# Editing a minibinder against archaeal prefoldin subunit alpha

The target was prefoldin subunit alpha, from Archaea.

Target sequence: MSDQGQPDELQALAYSARVLREYLSDLVSRETLLSRLVAEHRAALESIENLPDGEGTVTCMMPLGGGVSVPASVSGSAKYLVAVGAGVFVRKGRGETVEFLNRRIRELEDALRDVSGQRRKIEEELARLEDRINSLYQGGPAGTA

Starting sequence of the 90-residue minibinder: DLEKEAIEKLREIIIEVVEESPDGELTFKSEEKIRKKFKKGAKELAEENGEEVEIDEEAMFEFIAKLLDIVKADGFEITLEEVAEAFLLQ

Structure prediction before any mutation:
């Protein structure tokens, strides 16, 4: 009668590795989304820098899609419409909008740092699991130097 | 902070509606009830903070529907952290 512990262990490790790879894929996707959101919010801050503050107007080109744009005037006294989430939009002045964007960027960067940390930990865990799997294929004791 | 208050409010409303539902079932009527209560709550919070709000009804419906998928996956529960993450990743 053969001992079946090694084939069962290998199958369990292979399953665990697949689960970790799927989780890693999710973490990478979340990192990508968070990075894009940071970039989008920073681009909004740059755009606001080019808009009037107080008296005056600036003519901007408003894209309509399909490569078509129309001139539009922006007043220095205009209020911004800010999406805070869940379909809720708030009208804010220029200063309040800049404060909102800076706060949101800090939150996004903190979340990005956390997800990146988790991704690196899962990568290390997966590497150790794959080393254990390779050791079992070689038929030798685990950790033989 | 209107965003933090909205997050807390939405979670409270979801929990209330789930608890009122038979066997924790969530239906289209449950989604509509959450949407109506949150729309009213968001406007009240905005007034308390001296802010003017506009509501995009379709965006609100889609957001709440997504949150309810999370609720169903989590055994008809939802944490503040889950709601906050959904707001952040809009």
């Amino acid at each position: 009668m053969s001992d079946q512990g090694q084939p069962d262990e290998l199958q369990a490790l292979a399953y665990s590795a697949r689960v970790l790879r799927e989780y890693l894929s999710d973490l990478v996707s979340r990192e990508t989304l968070l990075s894009r959101l940071v970039a989008e919010h920073r681009a909004a801050l740059e755009s606001i820098e080019n808009l009037p503050d107080g008296e005056g107007t600036v003519t901007c080109m408003m894209p309509l899609g399909g490569g078509v744009s129309v001139p539009a005037s922006v007043s220095g006294s205009a209020k911004y419409l800010v999406a805070v989430g869940a379909g809720v939009f708030v009208r804010k002045g220029r200063g309040e909008t800049v404060e909102f964007l800076n706060r949101r960027i800090r939150e996004l960067e903190d979340a990005l740092r956390d997800v990146s940390g988790q991704r690196r930990k899962i990568e290390e865990e997966l590497a150790r699991l794959e080393d254990r799997i390779n050791s079992l294929y070689q038929g030798g004791p685990a950790g033989t130097a | 902070d209107l965003e933090k208050e909205a997050i807390e409010k939405l979670r409270e409303i979801i929990i209330e509606v789930v608890e009122e539902s038979p066997d924790g079932e969530l239906t289209f009527k449950s989604e509509e009830k959450i949407r109506k209560k949150f729309k009213k709550g968001a406007k009240e919070l905005a007034e308390e903070n001296g802010e003017e709000v506009e509501i995009d009804e379709e965006a609100m419906f889609e957001f709440i529907a997504k949150l309810l998928d999370i609720v169903k996956a989590d055994g008809f529960e939802i944490t503040l952290e889950e709601v906050a993450e959904a707001f952040l990743l809009q």

All structures and changes in binding described here were predicted by computer, and none was measured at the bench.

## D1->W/M60->Q/E85->Q

Basically, D1->W/M60->Q/E85->Q pushed predicted binding far below that of the starting design, which remained the reference. Binder D1 and E85 had formed salt bridges with target R103 and R30, respectively, while M60, on helix 3, had grazed target A86, G87 and V88. The edits removed two negative charges and put a polar amide beside a nonpolar patch. The mutant could not be placed reliably on the target, so there were no new contacts to show which change mattered.

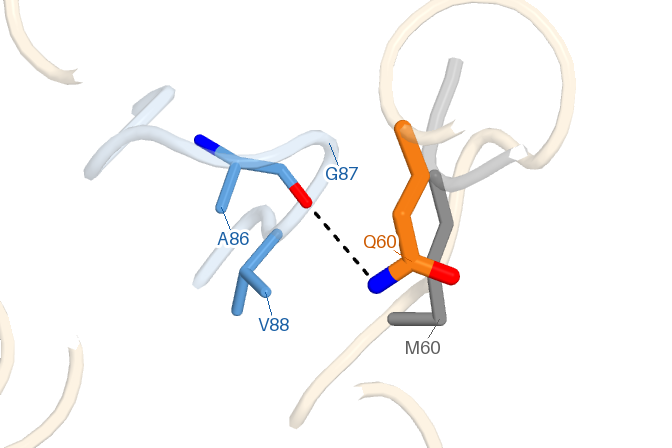
Binder edit M60->Q beside target A86, G87 and V88, with the old side chain in gray, the new one in orange and the target's residues in blue. Here and below, any dashes link polar atoms that lie close in one sampled model; the description keeps to bonds found in a majority of the models.

## E3->R/E54->F/L88->G

The E3->R/E54->F/L88->G mutant was expected to bind far less avidly than the reference. Binder E3, on helix 1, had paired with target R103 and R104, which an arginine would tend to repel. Binder E54, on strand 1, had paired with target R91, and L88, on helix 4, had rested against target E107 and L108. Phenylalanine cannot make a salt bridge and glycine has no side chain to pack, so each edit was a plausible liability. No dependable binding mode emerged.

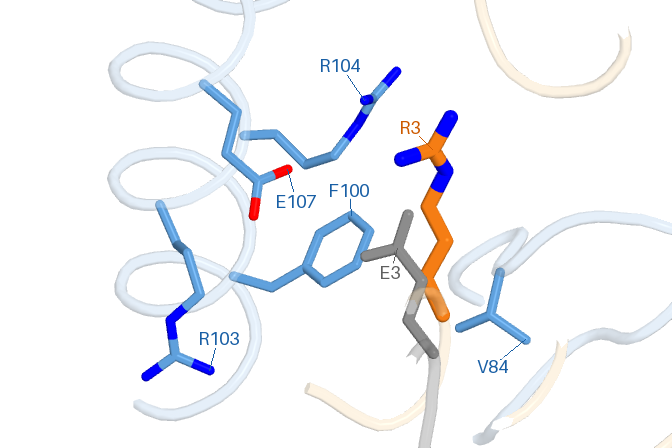
Binder edit E3->R with target V84, F100, R103, R104 and E107.

## E52->L/E85->D/L88->F

The E52->L/E85->D/L88->F variant lost a great deal of predicted affinity, and its position on the target was uncertain. In the reference, binder E52 lay against target R91, and their backbones shared a hydrogen bond. Binder E85 reached target R30, and L88 leaned on target E107 and L108. Leucine may have been a poor neighbor for arginine, aspartate too short or phenylalanine too bulky, but these possibilities could not be separated.

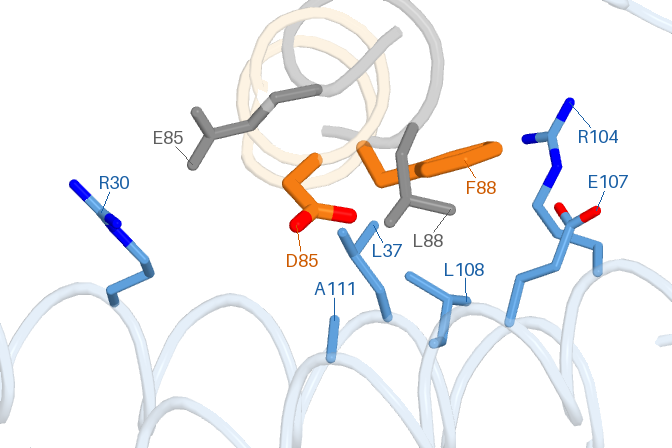
Binder edits L88->F and E85->D, laid onto the earlier design's pose, with target R30, L37, R104, E107, L108 and A111.

## E51->V/I55->V/M60->Y

The binder with E51->V/I55->V/M60->Y was predicted to hold the target much less avidly than the reference. Binder V51 kept the loop's contact with target V90, and Y60 settled against target A86. On strand 1, however, I55 had packed against target V88, which the shorter valine only brushed.

Although binder V53 picked up target V88, binder F38 lost target A86 and V88, and the backbone hydrogen bond from binder E52 to target R91 disappeared. Together, the edits seem to have disturbed the strand pairing and the packing beside it.

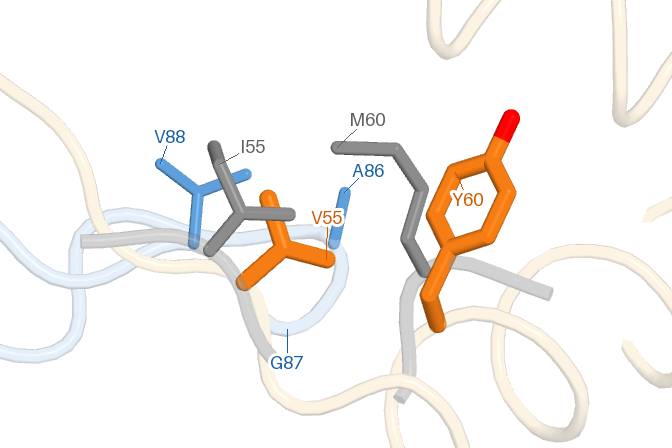
Binder edits M60->Y and I55->V with target A86, G87 and V88.

## D1->W/E3->Y

Predicted affinity for D1->W/E3->Y was severely compromised. Two binder acids, D1 paired with target R103 and E3 with target R103 and R104, became large aromatics. The rings may have been hard to accommodate there, but no credible complex was available to confirm it.

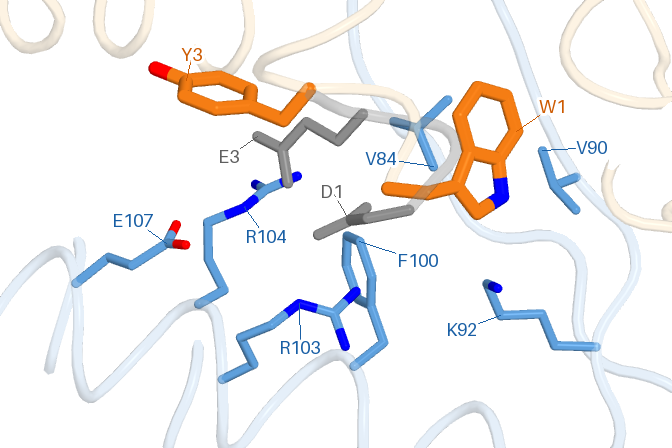
Binder edits E3->Y and D1->W with target V84, V90, K92, F100, R103, R104 and E107.

## D1->S/F87->Y

D1->S/F87->Y pushed computed binding sharply downward. Binder S1 gave up the salt bridge to target R103 and found no lasting replacement. On helix 4, F87 had covered target G85 and A86. Tyrosine kept that packing, extended it to target V84 and hydrogen-bonded to the V84 backbone, while binder E3 gained a contact with target F100. The added contacts did not account for the decline; the lost charge or the cost of burying a hydroxyl may have outweighed them.

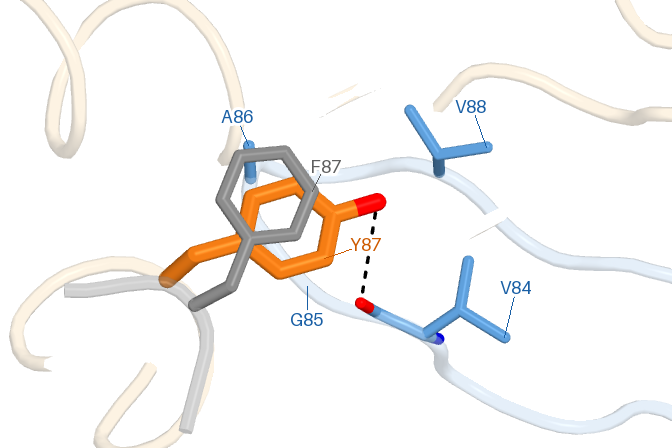
Binder edit F87->Y with target V84, G85, A86 and V88.

## E3->M/F63->M/E85->R

The E3->M/F63->M/E85->R mutant was modelled as binding far less avidly than the reference, with no well-defined placement. Binder position 3 lost the charge that had paired with target R103 and R104. On helix 3, a flexible chain replaced the F63 ring that had rested on target A86. Position 85, formerly paired with target R30, now shared its positive charge. Repulsion there was one possible contributor.

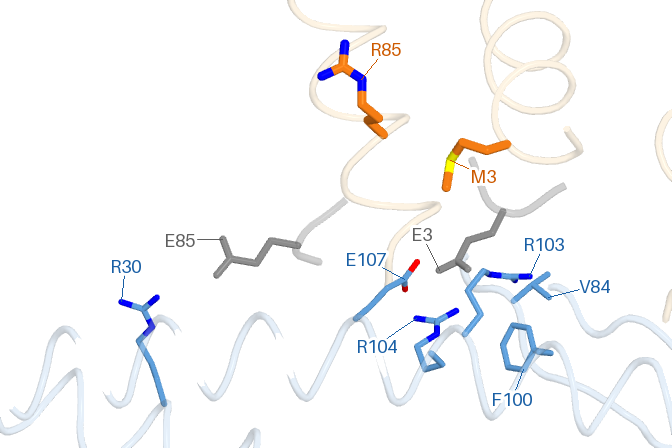
Binder edits E3->M and E85->R with target R30, V84, F100, R103, R104 and E107.

## E3->V/M60->I/F63->Q

The E3->V/M60->I/F63->Q variant suffered a large loss of predicted affinity. Besides removing the acid facing target R103 and R104, it changed two binder residues beside target A86. The beta-branched isoleucine may have sat badly in helix 3, and polar glutamine may have covered the alanine poorly. Without a trustworthy complex, no single edit could be blamed.

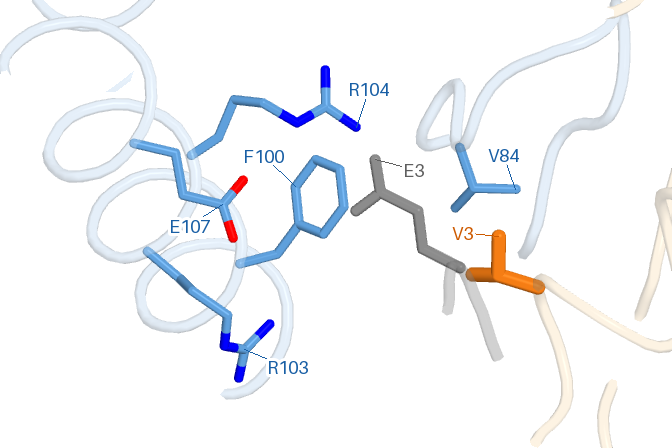
Binder edit E3->V with target V84, F100, R103, R104 and E107.

## L2->N/E3->W/M60->L

The binder with L2->N/E3->W/M60->L was expected to bind much more weakly than the reference. Binder L2 had just reached target V90, whereas N2 made no persistent contact. W3 exchanged the salt bridges to target R103 and R104 for a glancing touch on target V84. L60 packed against target A86 more closely than methionine had, but this evidently did not rescue the combination.

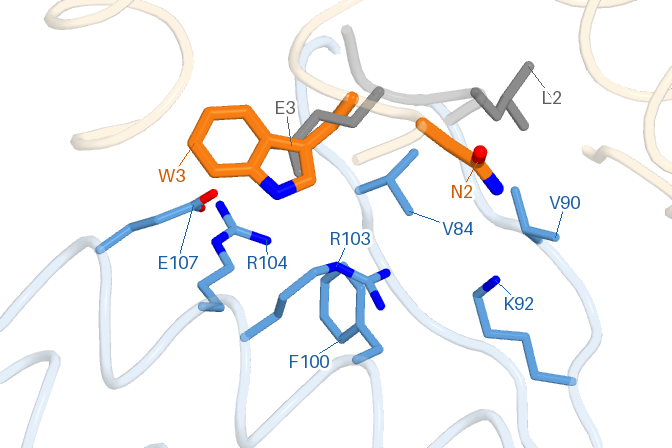
Binder edits E3->W and L2->N with target V84, V90, K92, F100, R103, R104 and E107.

## E52->F/F63->M/L89->I

For E52->F/F63->M/L89->I, computed affinity was badly compromised. Binder M63 still met target A86, and position 89 shifted from target L33 and L34 to L33 and L37. The larger change was on strand 1, where F52 packed against target V88 and lost both the packing and the backbone hydrogen bond with target R91. Binder E51 also left target V90, and E54 lost its salt bridge to target R91. A loosened strand pairing was the likeliest explanation.

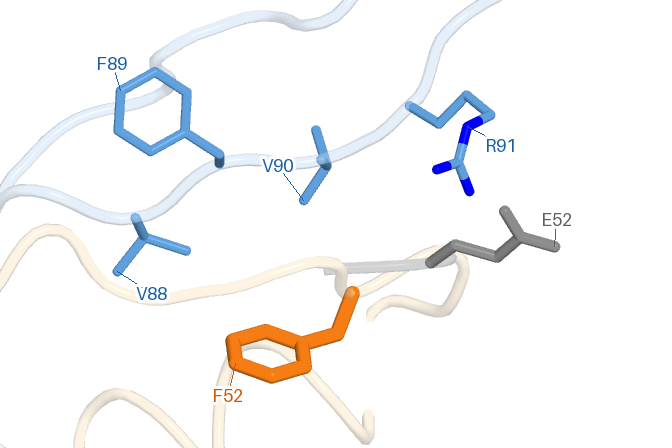
Binder edit E52->F with target V88, F89, V90 and R91.

## E3->V/E52->D/V53->I

E3->V/E52->D/V53->I pushed predicted binding upward, and this mutant became the reference. Binder D52 kept the backbone hydrogen bond and packing with target R91 and, in this structure, added a salt bridge to it. V53 had only skimmed the target strand, whereas the larger isoleucine packed against target V88 and V90. V3 surrendered the salt bridges to target R103 and R104 for a nonpolar contact with target V84, so those bridges were dispensable here.

Binder Q90 also gained hydrogen bonds to the backbone of target A83 and G85, although binder F38 lost target V88. A closer fit along the target's strands probably helped, but the credit belonged to the three edits together.

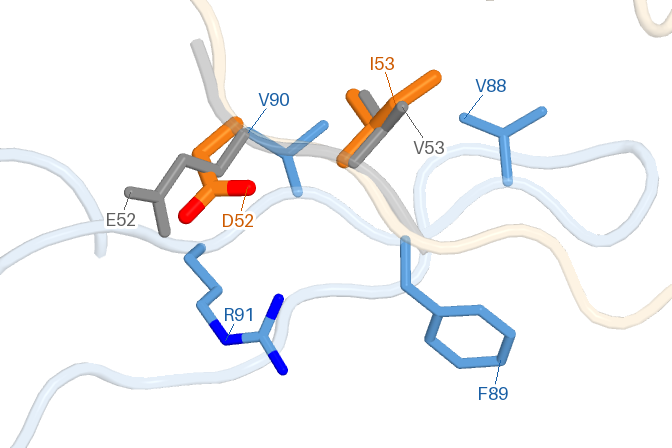
Binder edits E52->D and V53->I with target V88, F89, V90 and R91.

## E85->Y/L89->T

The E85->Y/L89->T mutant was predicted to bind more avidly than the reference and replaced it, carrying the earlier three edits along. Binder Y85 gave up the salt bridge to target R30 and lay only lightly against target R30 and L34. One turn along helix 4, T89 packed against target L33 and L37, where leucine had met L33 and L34. The smaller side chain may have let the helices sit together more comfortably, though the contacts did not clearly explain the gain.

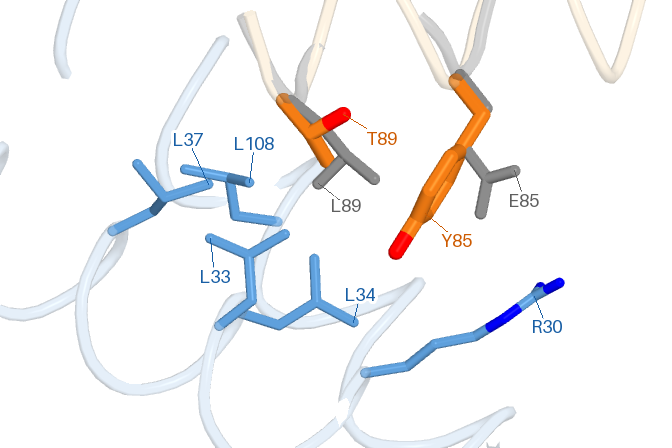
Binder edits L89->T and E85->Y with target R30, L33, L34, L37 and L108.

## D1->M/E51->S/D52->E

The D1->M/E51->S/D52->E variant lost much of the new reference's modelled affinity and had no convincing bound arrangement. In that reference, binder D1 only grazed target R103, and E51 rested on target V90. D52 held target R91 through its backbone and packing, with the salt bridge no longer evident. Serine may have been too short to cover V90, but its effect could not be separated from those of M1 and the restored E52.

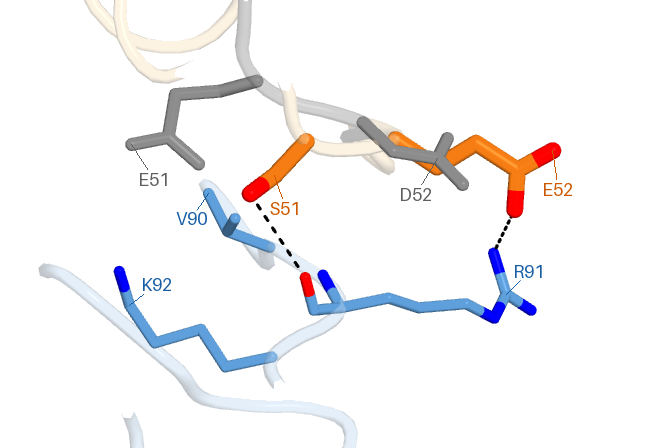
Binder edits D52->E and E51->S with target V90, R91 and K92.

## Y85->R/F87->I

The binder with Y85->R/F87->I was expected to bind far less avidly than the reference. Binder R85 lost the tyrosine's light contacts with target R30 and L34. F87 had lain against target G85 and A86, whereas isoleucine merely skirted target V84, G85 and R104. Binder Q90 gained a hydrogen bond to the backbone of target A86, without making up the difference. A flat ring probably suited this glycine-alanine stretch better than a branched chain, although the arginine may also have hurt.

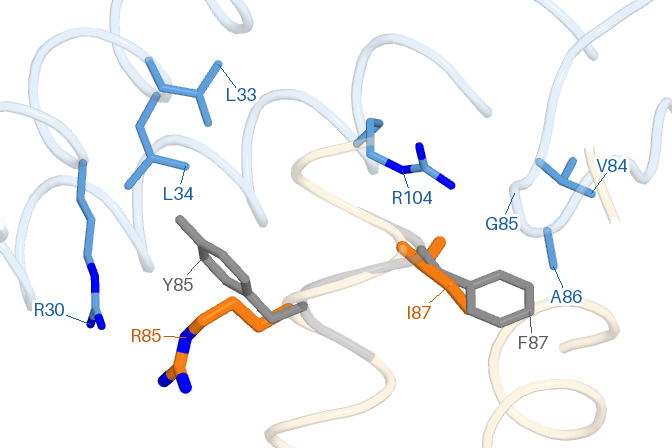
Binder edits F87->I and Y85->R with target R30, L33, L34, V84, G85, A86 and R104.

## R11->H/F63->V/Q90->S

Predicted affinity for R11->H/F63->V/Q90->S was essentially unaltered, and the reference stayed. Binder position 11, on helix 1, had no regular target contact with either residue. V63 still reached target A86. S90 hydrogen-bonded to the backbone of target A86, where glutamine had engaged A83 and G85, and binder F38 moved from target A86 to V88. The exchanges appeared roughly to balance.

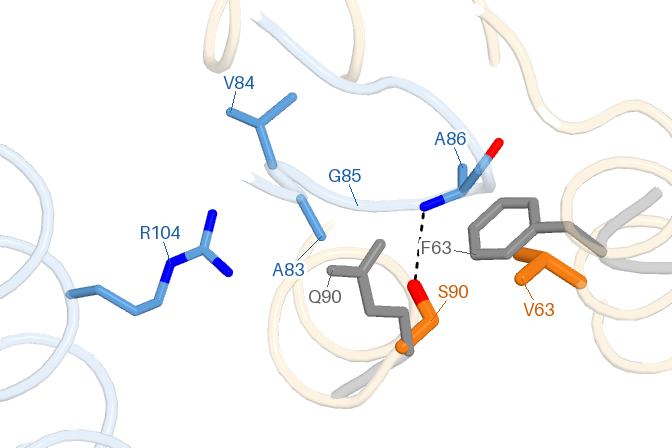
Binder edits Q90->S and F63->V with target A83, V84, G85, A86 and R104.

## A6->L/L68->A

Basically, A6->L/L68->A left computed binding about where it was, and neither edit was kept. On helix 1, binder L6 reached target V88, which alanine had not engaged. Position 68, on helix 3, stayed off the interface. Either the new nonpolar contact was worth little, or trimming L68 offset it.

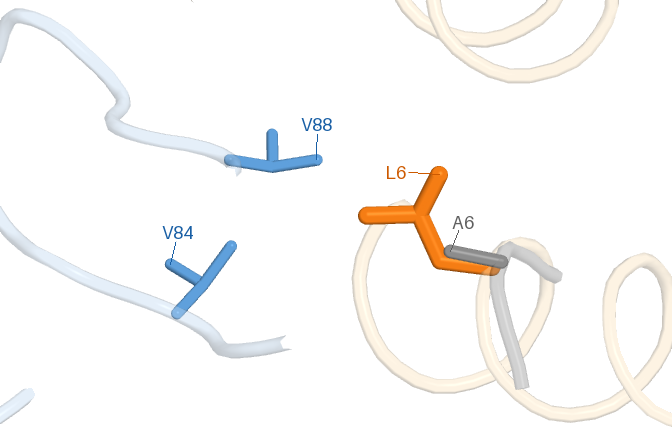
Binder edit A6->L with target V84 and V88.

## D56->N/F63->V

The D56->N/F63->V mutant was predicted to bind less avidly than the reference. In the loop after strand 1, binder N56 kept the backbone hydrogen bond to target G87 but lost the aspartate's packing against target F89. V63 maintained the contact with target A86.

Elsewhere, binder V3, F38 and E51 came away from target V84, A86 and V90, respectively. Target R30 gained a salt bridge from binder E82 and packing from Y85, while binder E81 approached the like-charged target D114. This suggested a shift of the whole binder. F63->V had been tolerated with other partners, which pointed toward D56->N without proving it responsible.

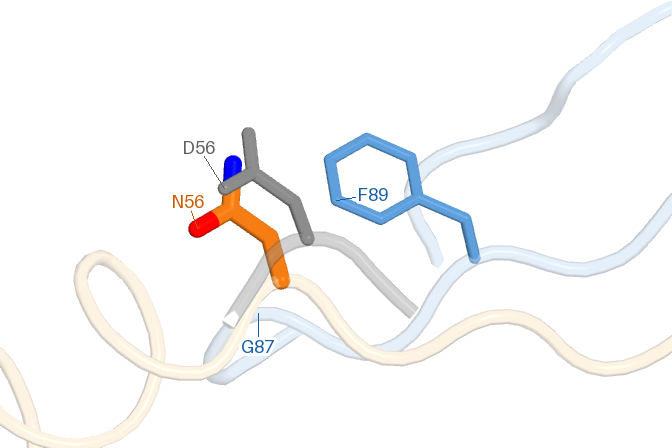
Binder edit D56->N with target G87 and F89.

## The final design and what the target favors

The best design carried E3->V/E52->D/V53->I/E85->Y/L89->T. It was predicted to bind better than the start, through a confidently modelled interface.

Final sequence: DLVKEAIEKLREIIIEVVEESPDGELTFKSEEKIRKKFKKGAKELAEENGEDIEIDEEAMFEFIAKLLDIVKADGFEITLEEVAYAFLTQ

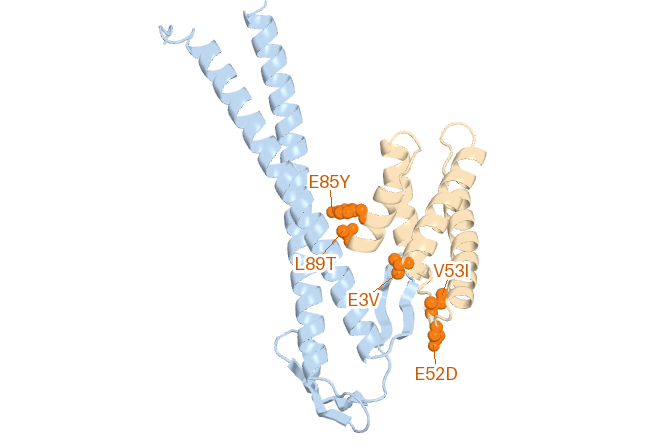
The whole final complex, with the target in pale blue, the binder in pale orange and the side chains that differ from the start as orange spheres.

The predictions favored a binder that paired with the target's strand, with backbone hydrogen bonds from binder D52, E54 and D56 to target R91, F89 and G87, respectively. Acidic side chains suited positions 52 and 54 beside the arginine. Binder I53 supplied nonpolar bulk against target V88 and V90, and E51 also leaned on V90.

Around target V84, G85 and A86, they favored nonpolar cover: a compact valine at binder position 3, phenylalanine at 38 and 87, and a hydrophobic residue at 63. A polar side chain at 90 served the nearby target backbone. On helix 4, binder L88 fitted against target R104, E107 and L108, and the small T89, introduced with Y85, met target L33 and L37. The original salt bridges from binder positions 3 and 85 were not required.

The predictions argued against large hydrophobics at binder position 52, aromatics at 3, arginine at 3 or 85, and replacement of D1, E51, D56, M60, F87 or L88. Because every mutant combined edits, these cautions were inferences from the combinations tried.